Student: The target is an Actinomycetota (2Fe-2S)-binding protein, with this sequence: MAEDDPVTCALDVNGRAETVSVPPRRTLADALRDHGLTGTRLGCEHGVCGACTVLMDGRPVRSCLALAVQAEGSRIETIEGDAPELGALRQAFDTGGALQCGFCTPGFLMLAAGLLRDEPGASPERVREVISSNLCRCTGGVPIVNAVLAAQRELAARPSTGSAS

The starting nanobody, numbered sequentially along the chain, is: QVQLQESGGGLVQAGGSLRLSCAASGQTSSLVLMGWFRQAPGKEREFVALINWIRGRTYYADSVQGRFTISRDNAETTVYLQMNSLKPEDTAVYYCAAIVEVRGPFLWNVEYWGQGTQVTVSS

In silico complex, binder last:
């Protein structure tokens, strides 16, 4: 980390241009957190737990395994942003009791936002499959899956829920 | 799986030039980054140059800026490092690296490394 010369990297985070100077092996997660966007959480840092999940060009990415330079030119969405799915998801997580500890919640919300954007008609089995790729020590998986299904129904009921990047 | 094959290393006089090549083969359809790192004896592996495979943006270590140029050939899935004005401190084993995206419920990266090619710059 400290031995590599830094490079300048222009990131588009939540619609805002952010210029960072980072070693080329700096993870996207570390770059985001160093720039004050600490809603992206670090857990295992091996890609297993999913706490670090963000969207890159609308796709869920383990930001602890992605490089900041890899993200240059892409659109990064974090929990701090205004992804259209997040309103429904936050409300459903709140009413469904899926917000116990809050540490793992940002990763699940971003993972679910990506899923519902890409597969708005995903079956309950598909939702469970995707959500189970993240781990939560505080909240059981059932409340989270149920909250995602509730948000899916709310988004499907909107007059215009089409994808926009 | 992706395999990386480096070539082009060798012995050269200070001030000279070499061109390294790294061909990627296998499952390369989701390649996102390629580039070069180097390791001199007794030192840690260090960054030299990277290219974003999708967008073509290039990055260089300060110590090689202006002397080395990274480029690509999309058709052959090959990255090149043109090394000009070589100095004895450029002596190292040069490793090709590639990052490939894997698709699942989320996207994650897999790193691949070549076996390395020796570059020796004599004074």
């Amino acid at each position: 980390m400290a031995e590599d010369d830094p490079v300048t990297c222009a990131l588009d985070v939540n619609g805002r241009a952010e210029t960072v100077s980072v070693p080329p092996r700096r993870t996207l997660a570390d770059a985001l957190r160093d720039h004050g966007l600490t809603g992206t959480r670090l857990g295992c840092e091996h890609g297993v737990c999913g706490a670090c999940t963000v969207l890159m060009d609308g796709r869920p990415v383990r930001s602890c395994l992605a490089l900041a330079v890899q993200a240059e030119g892409s659109r990064i969405e974090t929990i701090e942003g205004d992804a259209p799915e997040l309103g429904a998801l936050r409300q459903a997580f709140d009413t469904g009791g899926a917000l116990q500890c809050g540490f793992c919640t940002p990763g699940f919300l971003m993972l679910a936002a990506g899923l519902l954007r890409d597969e708005p008609g995903a079956s309950p089995e598909r939702v469970r499959e995707v959500i189970s790729s993240n781990l939560c020590r505080c909240t059981g998986g059932v409340p989270i899956v149920n909250a995602v299904l509730a948000a899916q129904r709310e988004l499907a009921a909107r007059p215009s829920t089409g994808s926009a990047s | 799986q992706v395999q990386l094959q480096e070539s082009g290393g060798g012995l050269v006089q200070a001030g000279g030039s070499l061109r390294l090549s790294c061909a990627a083969s296998g499952q390369t359809s989701s390649l996102v980054l390629m580039g070069w790192f180097r390791q001199a004896p007794g030192k840690e592996r260090e960054f030299v140059a990277l290219i974003n495979w999708i967008r073509g943006r290039t990055y260089y270590a300060d110590s090689v800026q202006g002397r080395f140029t990274i480029s690509r050939d999309n058709a052959e899935t090959t990255v090149y490092l043109q090394m000009n004005s070589l100095k004895p401190e450029d002596t190292a084993v040069y490793y090709c690296a590639a990052i490939v995206e894997v698709r699942g419920p989320f996207l994650w990266n897999v790193e691949y490394w070549g076996q390395g090619t020796q570059v020796t710059v004599s004074s």

Tutor: All structures and outcomes here come from computation, with no experimental measurement.

Student: The first trial makes L33F in the nanobody's CDR1, with P105G and L107I in CDR3. L33 rests on target Q70 and P105 on V130 and S133. L107 lies against target R59 and V61, and its backbone hydrogen-bonds with those of P60 and R62. What happens?

Tutor: Predicted binding is far weaker, so the starting sequence remains the working design. No reliable bound arrangement emerges, leaving no contacts from which to identify a culprit.

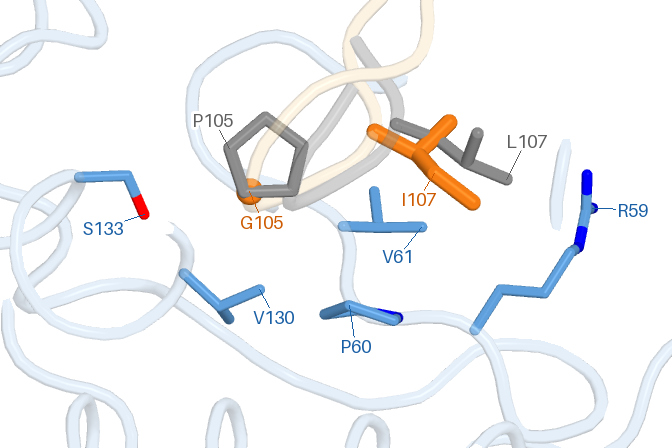
L107I and P105G near target R59, P60, V61, V130 and S133, with old side chains gray, new ones orange and target residues blue. Dashes in these pictures mark polar contacts in a single prediction; only those that persist from model to model count as bonds in the text.

Student: What about L31I in CDR1 with R57K in CDR2? L31 has no lasting contact, while R57 forms a salt bridge with target E72 and a hydrogen bond to the backbone of T8.

Tutor: The modelled interaction is about the same, and neither mutation is kept. I31 also stays out of contact. K57 loses the bond to target T8 but lies against E72 and keeps the salt bridge, so a positive charge may be enough here.

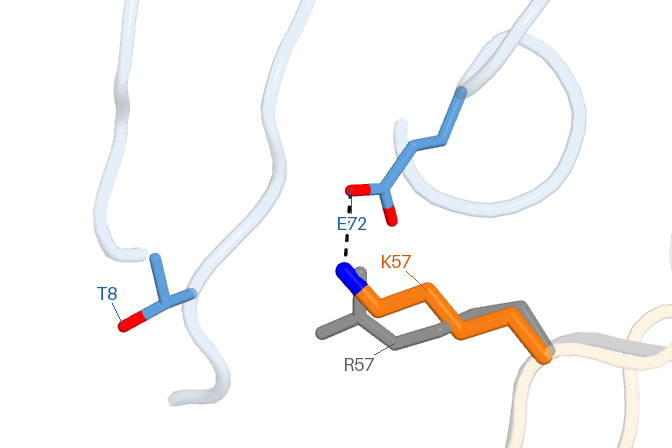
R57K beside target T8 and E72.

Student: Next, L33Q comes with Y59H in CDR2. L33 touches target Q70, and Y59 covers V7, V69 and E72, hydrogen-bonding to E72.

Tutor: This pair is predicted to weaken binding greatly and is dropped. The nanobody cannot be placed with confidence. Both mutations reduce nonpolar surface, which might matter near the target's valines, but their effects cannot be separated.

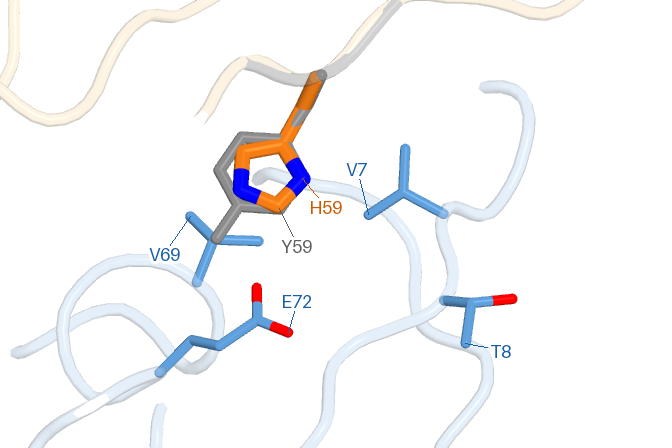
Y59H, laid onto the earlier pose, with target V7, T8, V69 and E72.

Student: And F106W with N109P, both in CDR3? F106 contacts target P60, R62 and S133. N109 hydrogen-bonds to target Q70 and the backbone of L65.

Tutor: By the score it is roughly a tie, so the working design stands. W106 keeps target P60 and R62 but leaves S133. P109 trades hydrogen bonds for packing on target V61, L65 and A66. Elsewhere, binder L107 loses its backbone bond to R62, while L33, I99 and E101 gain contacts. The gains and losses may cancel.

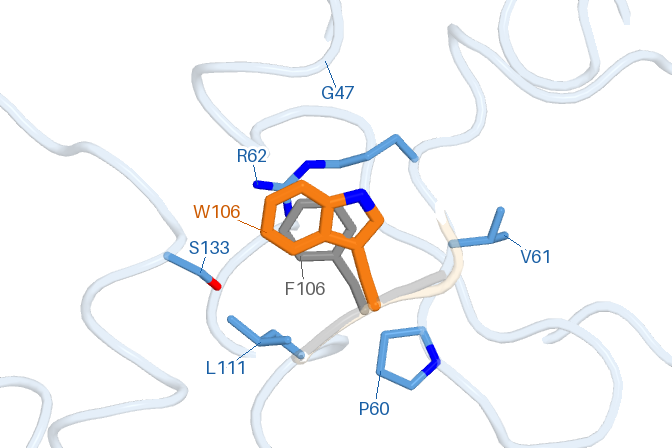
F106W among target P60, V61, R62, L111 and S133.

Student: Another CDR3 trial pairs I99V with F106V. I99 has no regular partner, and F106 again starts against target P60, R62 and S133.

Tutor: The modelled interaction gets stronger, and both mutations enter the working design. V106 sits against target P60, V61 and R62, while V99 grazes L67. Binder L33 now also reaches target L67 and V69, although binder R45 loses its bond to R25 and P105 leaves S133. Smaller side chains may let the loops settle closer, but neither mutation can take the credit alone.

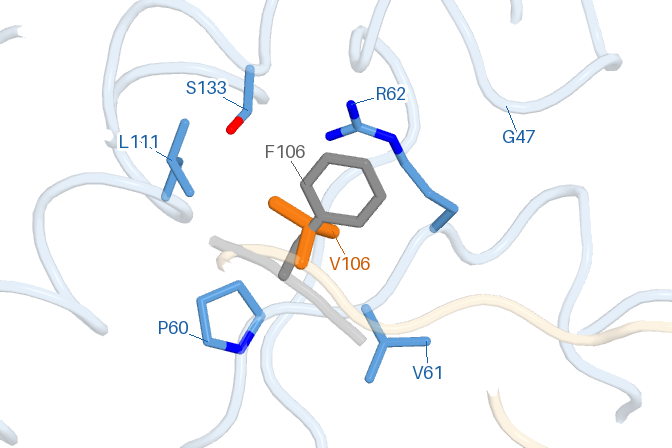
F106V among target P60, V61, R62, L111 and S133.

Student: How do P105G and W108E fare in CDR3? P105 now touches target V130, and W108 lies on R62 and L65.

Tutor: The variant is inferior by the score and is set aside. E108 stays against target L65 and forms a salt bridge with R62, and binder R45 regains its bond to R25. G105, however, has no lasting contact. Losing proline's packing and rigidity, or tryptophan's broad surface, could outweigh the new charge pair.

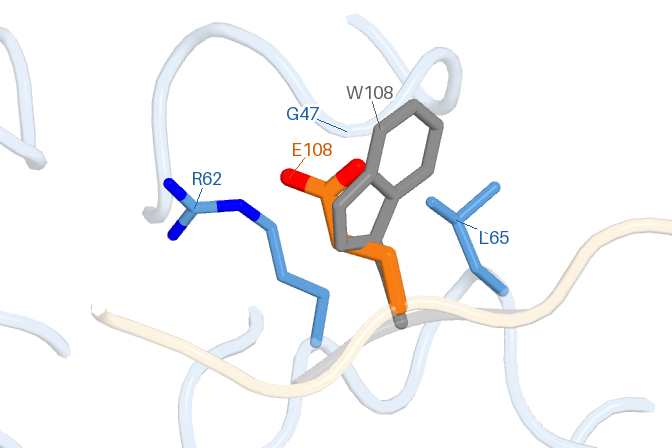
W108E near target G47, R62 and L65.

Student: Then comes N52M in CDR2 with E111Q in CDR3. N52 brushes target V69, Q70 and E72, and E111 has a salt bridge with target R25.

Tutor: Predicted binding becomes much weaker, with no dependable model of the complex, and both are discarded. Methionine could crowd the site and glutamine cannot form a salt bridge, but either explanation is a guess.

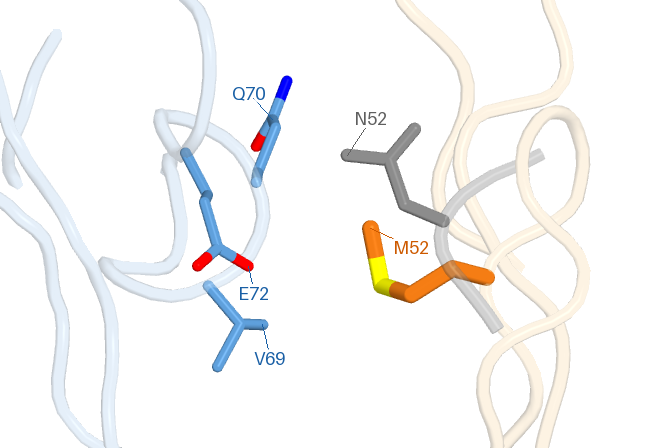
N52M near target V69, Q70 and E72.

Student: Suppose L31I, R57K and W108E go in together. L31 has no partner, R57 bonds to target T8 and E72, and W108 rests on R62 and L65.

Tutor: The combination is predicted to strengthen binding, and all three join the working design. K57 pairs with target E72, E108 forms a salt bridge with R62 while packing on it and L65, and I31 remains out of contact. Binder N52 gains hydrogen bonds to the backbone of target V69 and Q70, and P105 regains S133, though E101 loses its salt bridge with R59.

Since L31I and R57K were neutral earlier, the acid facing target R62 is a plausible contributor, and P105G may have caused the earlier setback with W108E. Neither was tested alone.

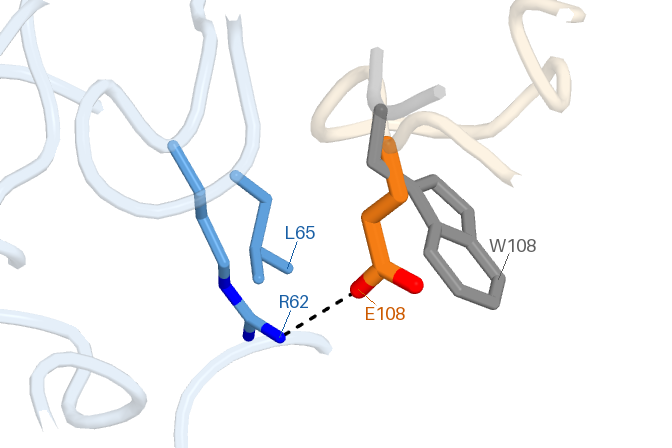
W108E beside target R62 and L65.

Student: What of L33H with N52M? L33 contacts target L67, V69 and Q70, and N52 has those bonds to the V69 and Q70 backbone.

Tutor: The result is far inferior by the score, with no convincing placement, and is not kept. Histidine is probably a poor match for the target's leucine and valine, and methionine cannot reproduce asparagine's hydrogen bonds. Either could be responsible.

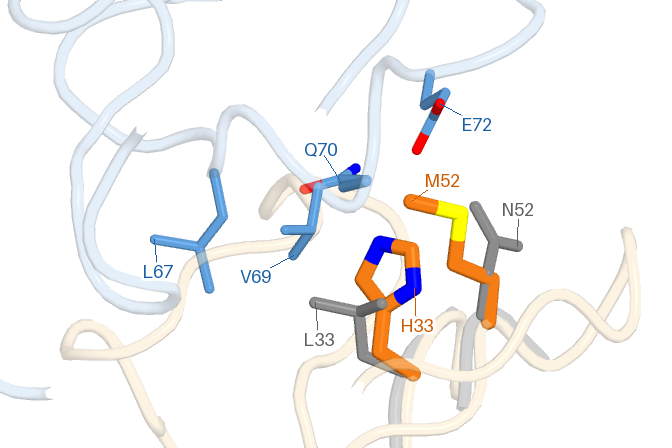
N52M and L33H, laid onto the earlier pose, with target L67, V69, Q70 and E72.

Student: Now take S29D in CDR1, with G104E and E111M in CDR3. None of these positions has a consistent contact in the working design.

Tutor: The modelled interaction gets weaker, so they are left behind. The new acids find no stable partner, and M111 only skims target L67. Binder E101 recovers its salt bridge with R59, but N52 loses its backbone partners and Y59 stops packing on target E72. The effect seems indirect, perhaps through loop shape.

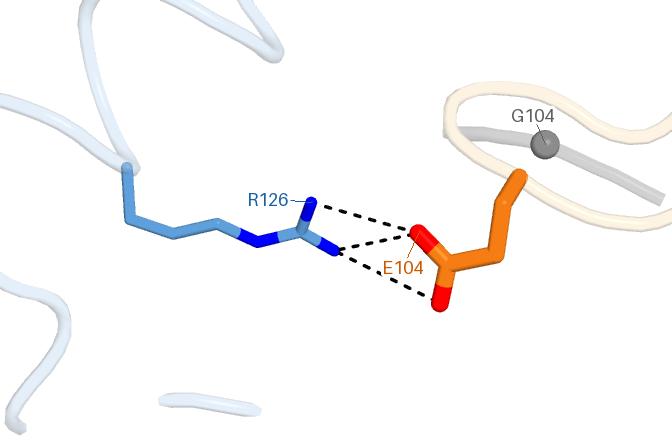
G104E with target R126.

Student: How about R55Q in CDR2 with L107Q? R55 forms a salt bridge with target D57, hydrogen-bonds to S74 and the backbone of E72 and G73, and rests on G73. L107 has its original contacts along target R59 to R62.

Tutor: Predicted binding is weaker, and the working design is unchanged. Q55 makes only glancing contact with target E72 and G73. Q107 keeps the backbone bonds and target V61 but loses R59. The shorter, neutral glutamine probably cannot replace arginine's network, though the lost leucine packing may contribute.

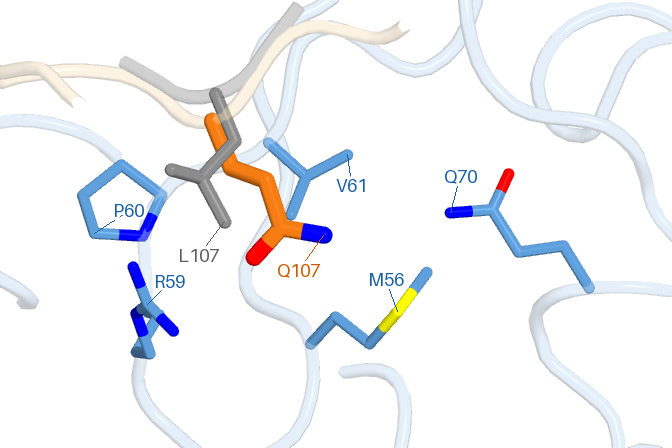
L107Q near target M56, R59, P60, V61 and Q70.

Student: Next are R103G, L107P and E111M, all in CDR3. R103 and E111 lack steady partners, while L107 packs on target R59 and V61 and pairs with the backbone of P60 and R62.

Tutor: These are predicted to weaken binding and are not adopted. G103 and M111 make no lasting contact, and P107 only brushes the target strand. Binder E108 loses its salt bridge with R62 and P105 leaves S133, although E101 regains R59. Proline has no backbone NH to donate, which likely disrupts the strand pairing.

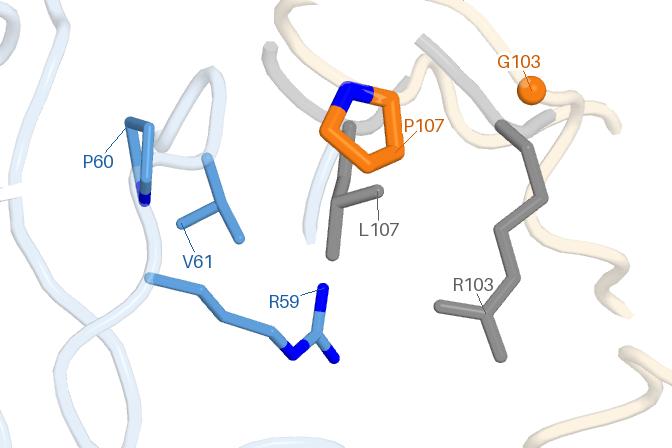
L107P and R103G near target R59, P60 and V61.

Student: What happens with L33I and V106I? L33 sits on target L67, V69 and Q70, and V106 on P60, V61, R62 and L111.

Tutor: The modelled interaction gets much weaker, and the pair is rejected. No trustworthy complex is predicted, so contacts cannot explain it. Both mutations preserve nonpolar character, which suggests that shape matters at one or both sites.

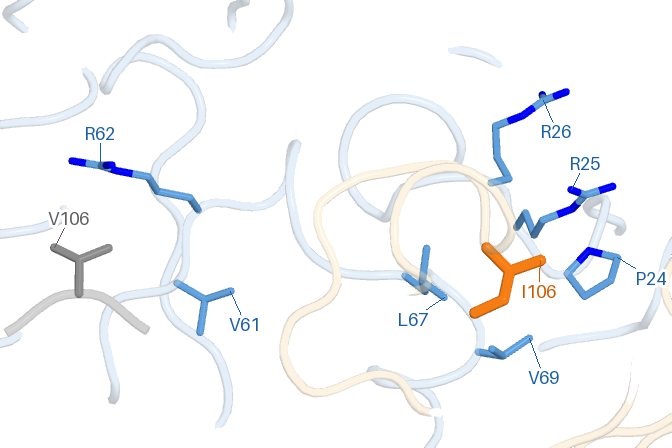
V106I, laid onto the earlier pose, with target residues including V61, R62, L67 and V69.

Student: And N52H, R55H and V106F? N52 bonds to the backbone of target V69 and Q70, R55 engages D57 and E72 through S74, and V106 touches P60 through R62 and L111.

Tutor: That variant is inferior by the score and goes no further. H52 holds only target Q70, H55 only the E72 backbone, and F106 only R62. Binder L33, Y59 and P105 also lose some packing, while E101 gains a bond to Q70. The rings probably fit less well together, and histidine lacks arginine's reach and dependable charge.

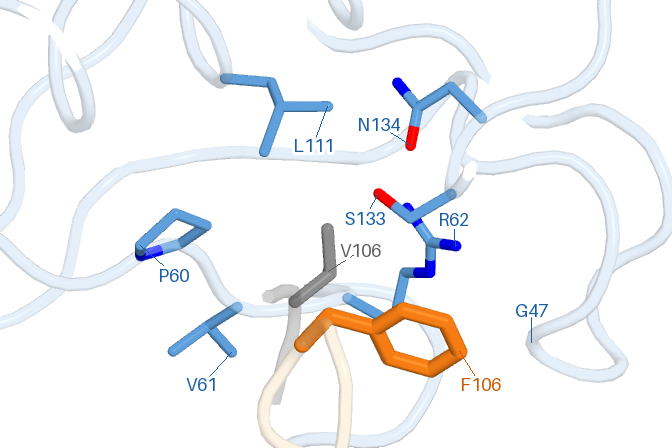
V106F among target P60, V61, R62, L111, S133 and N134.

Student: Consider L33F with L107I. L33 meets target L67, V69 and Q70, and L107 runs along R59 to R62.

Tutor: Predicted binding is far weaker, again without a credible bound arrangement, so neither is retained. The first trial's loss thus recurs with P105 intact. Extra bulk at 33 or branching near the backbone at 107 could be the cause.

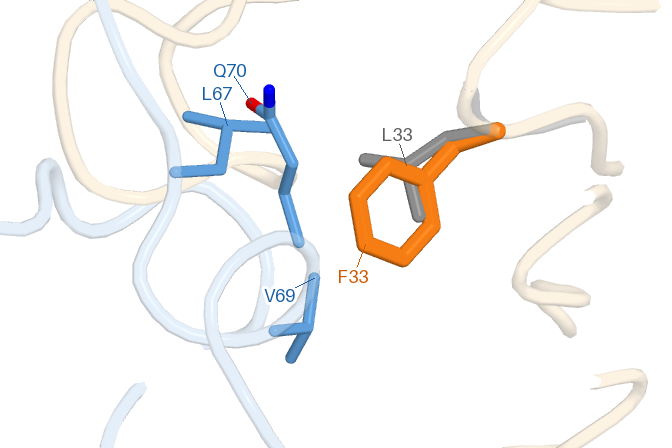
L33F, laid onto the earlier pose, with target L67, V69 and Q70.

Student: What about K57R, P105G and L107V? K57 pairs with target E72, P105 rests on V130 and S133, and L107 still lies along R59 to R62.

Tutor: They are predicted to weaken binding greatly and are not carried forward. R57 keeps the salt bridge and regains target T8, and binder E101 regains R59. V107 retains the backbone bonds and target V61 but loses R59, while G105 only skims the surface. Arginine and lysine looked interchangeable earlier, so suspicion falls on a looser, less well packed CDR3.

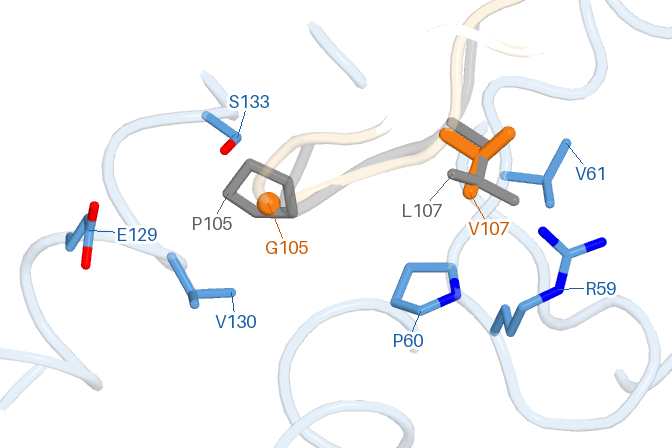
L107V and P105G near target R59, P60, V61, E129, V130 and S133.

Student: Which design comes out best overall?

Tutor: The working design carrying L31I, R57K, I99V, F106V and W108E. Its predicted binding is far stronger than the start's, with moderate confidence in the modelled interface. Its sequence is: QVQLQESGGGLVQAGGSLRLSCAASGQTSSIVLMGWFRQAPGKEREFVALINWIRGKTYYADSVQGRFTISRDNAETTVYLQMNSLKPEDTAVYYCAAVVEVRGPVLENVEYWGQGTQVTVSS

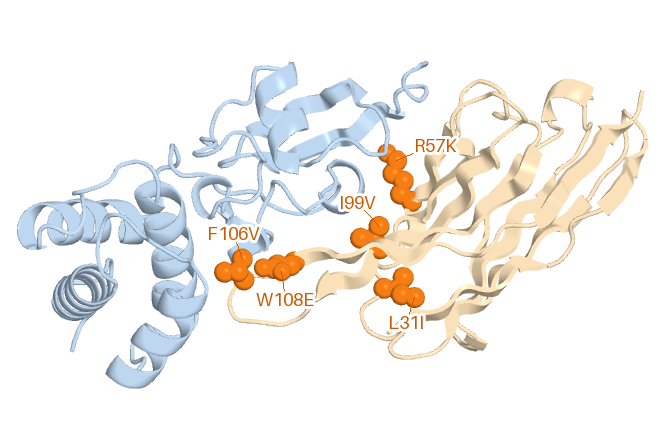
The whole final complex, with the target pale blue, the binder pale orange and side chains that differ from the start as orange spheres.

Student: So what does this target want from a binder?

Tutor: The predictions favor a CDR3 that pairs its backbone with the target strand at P60 to R62. That means leucine at binder 107, proline at 105 against target V130 and S133, a compact valine at 106, and glutamate at 108 facing target R62.

Around target L67, V69 and Q70, they favor leucine at binder 33 for packing and asparagine at 52 for hydrogen bonds. Binder 55 suits arginine, reaching target D57, while 57 takes lysine or arginine beside E72, and Y59 supplies both packing and hydrogen bonds. Framework F37, R45, F47 and D62 also contact the target but were never varied.

The predictions argue against replacing L33 or L107, even conservatively, and against glycine at 105, bulkier residues at 52, or losing the charge at 55. Every trial changed several residues, so these preferences are inferences from combinations.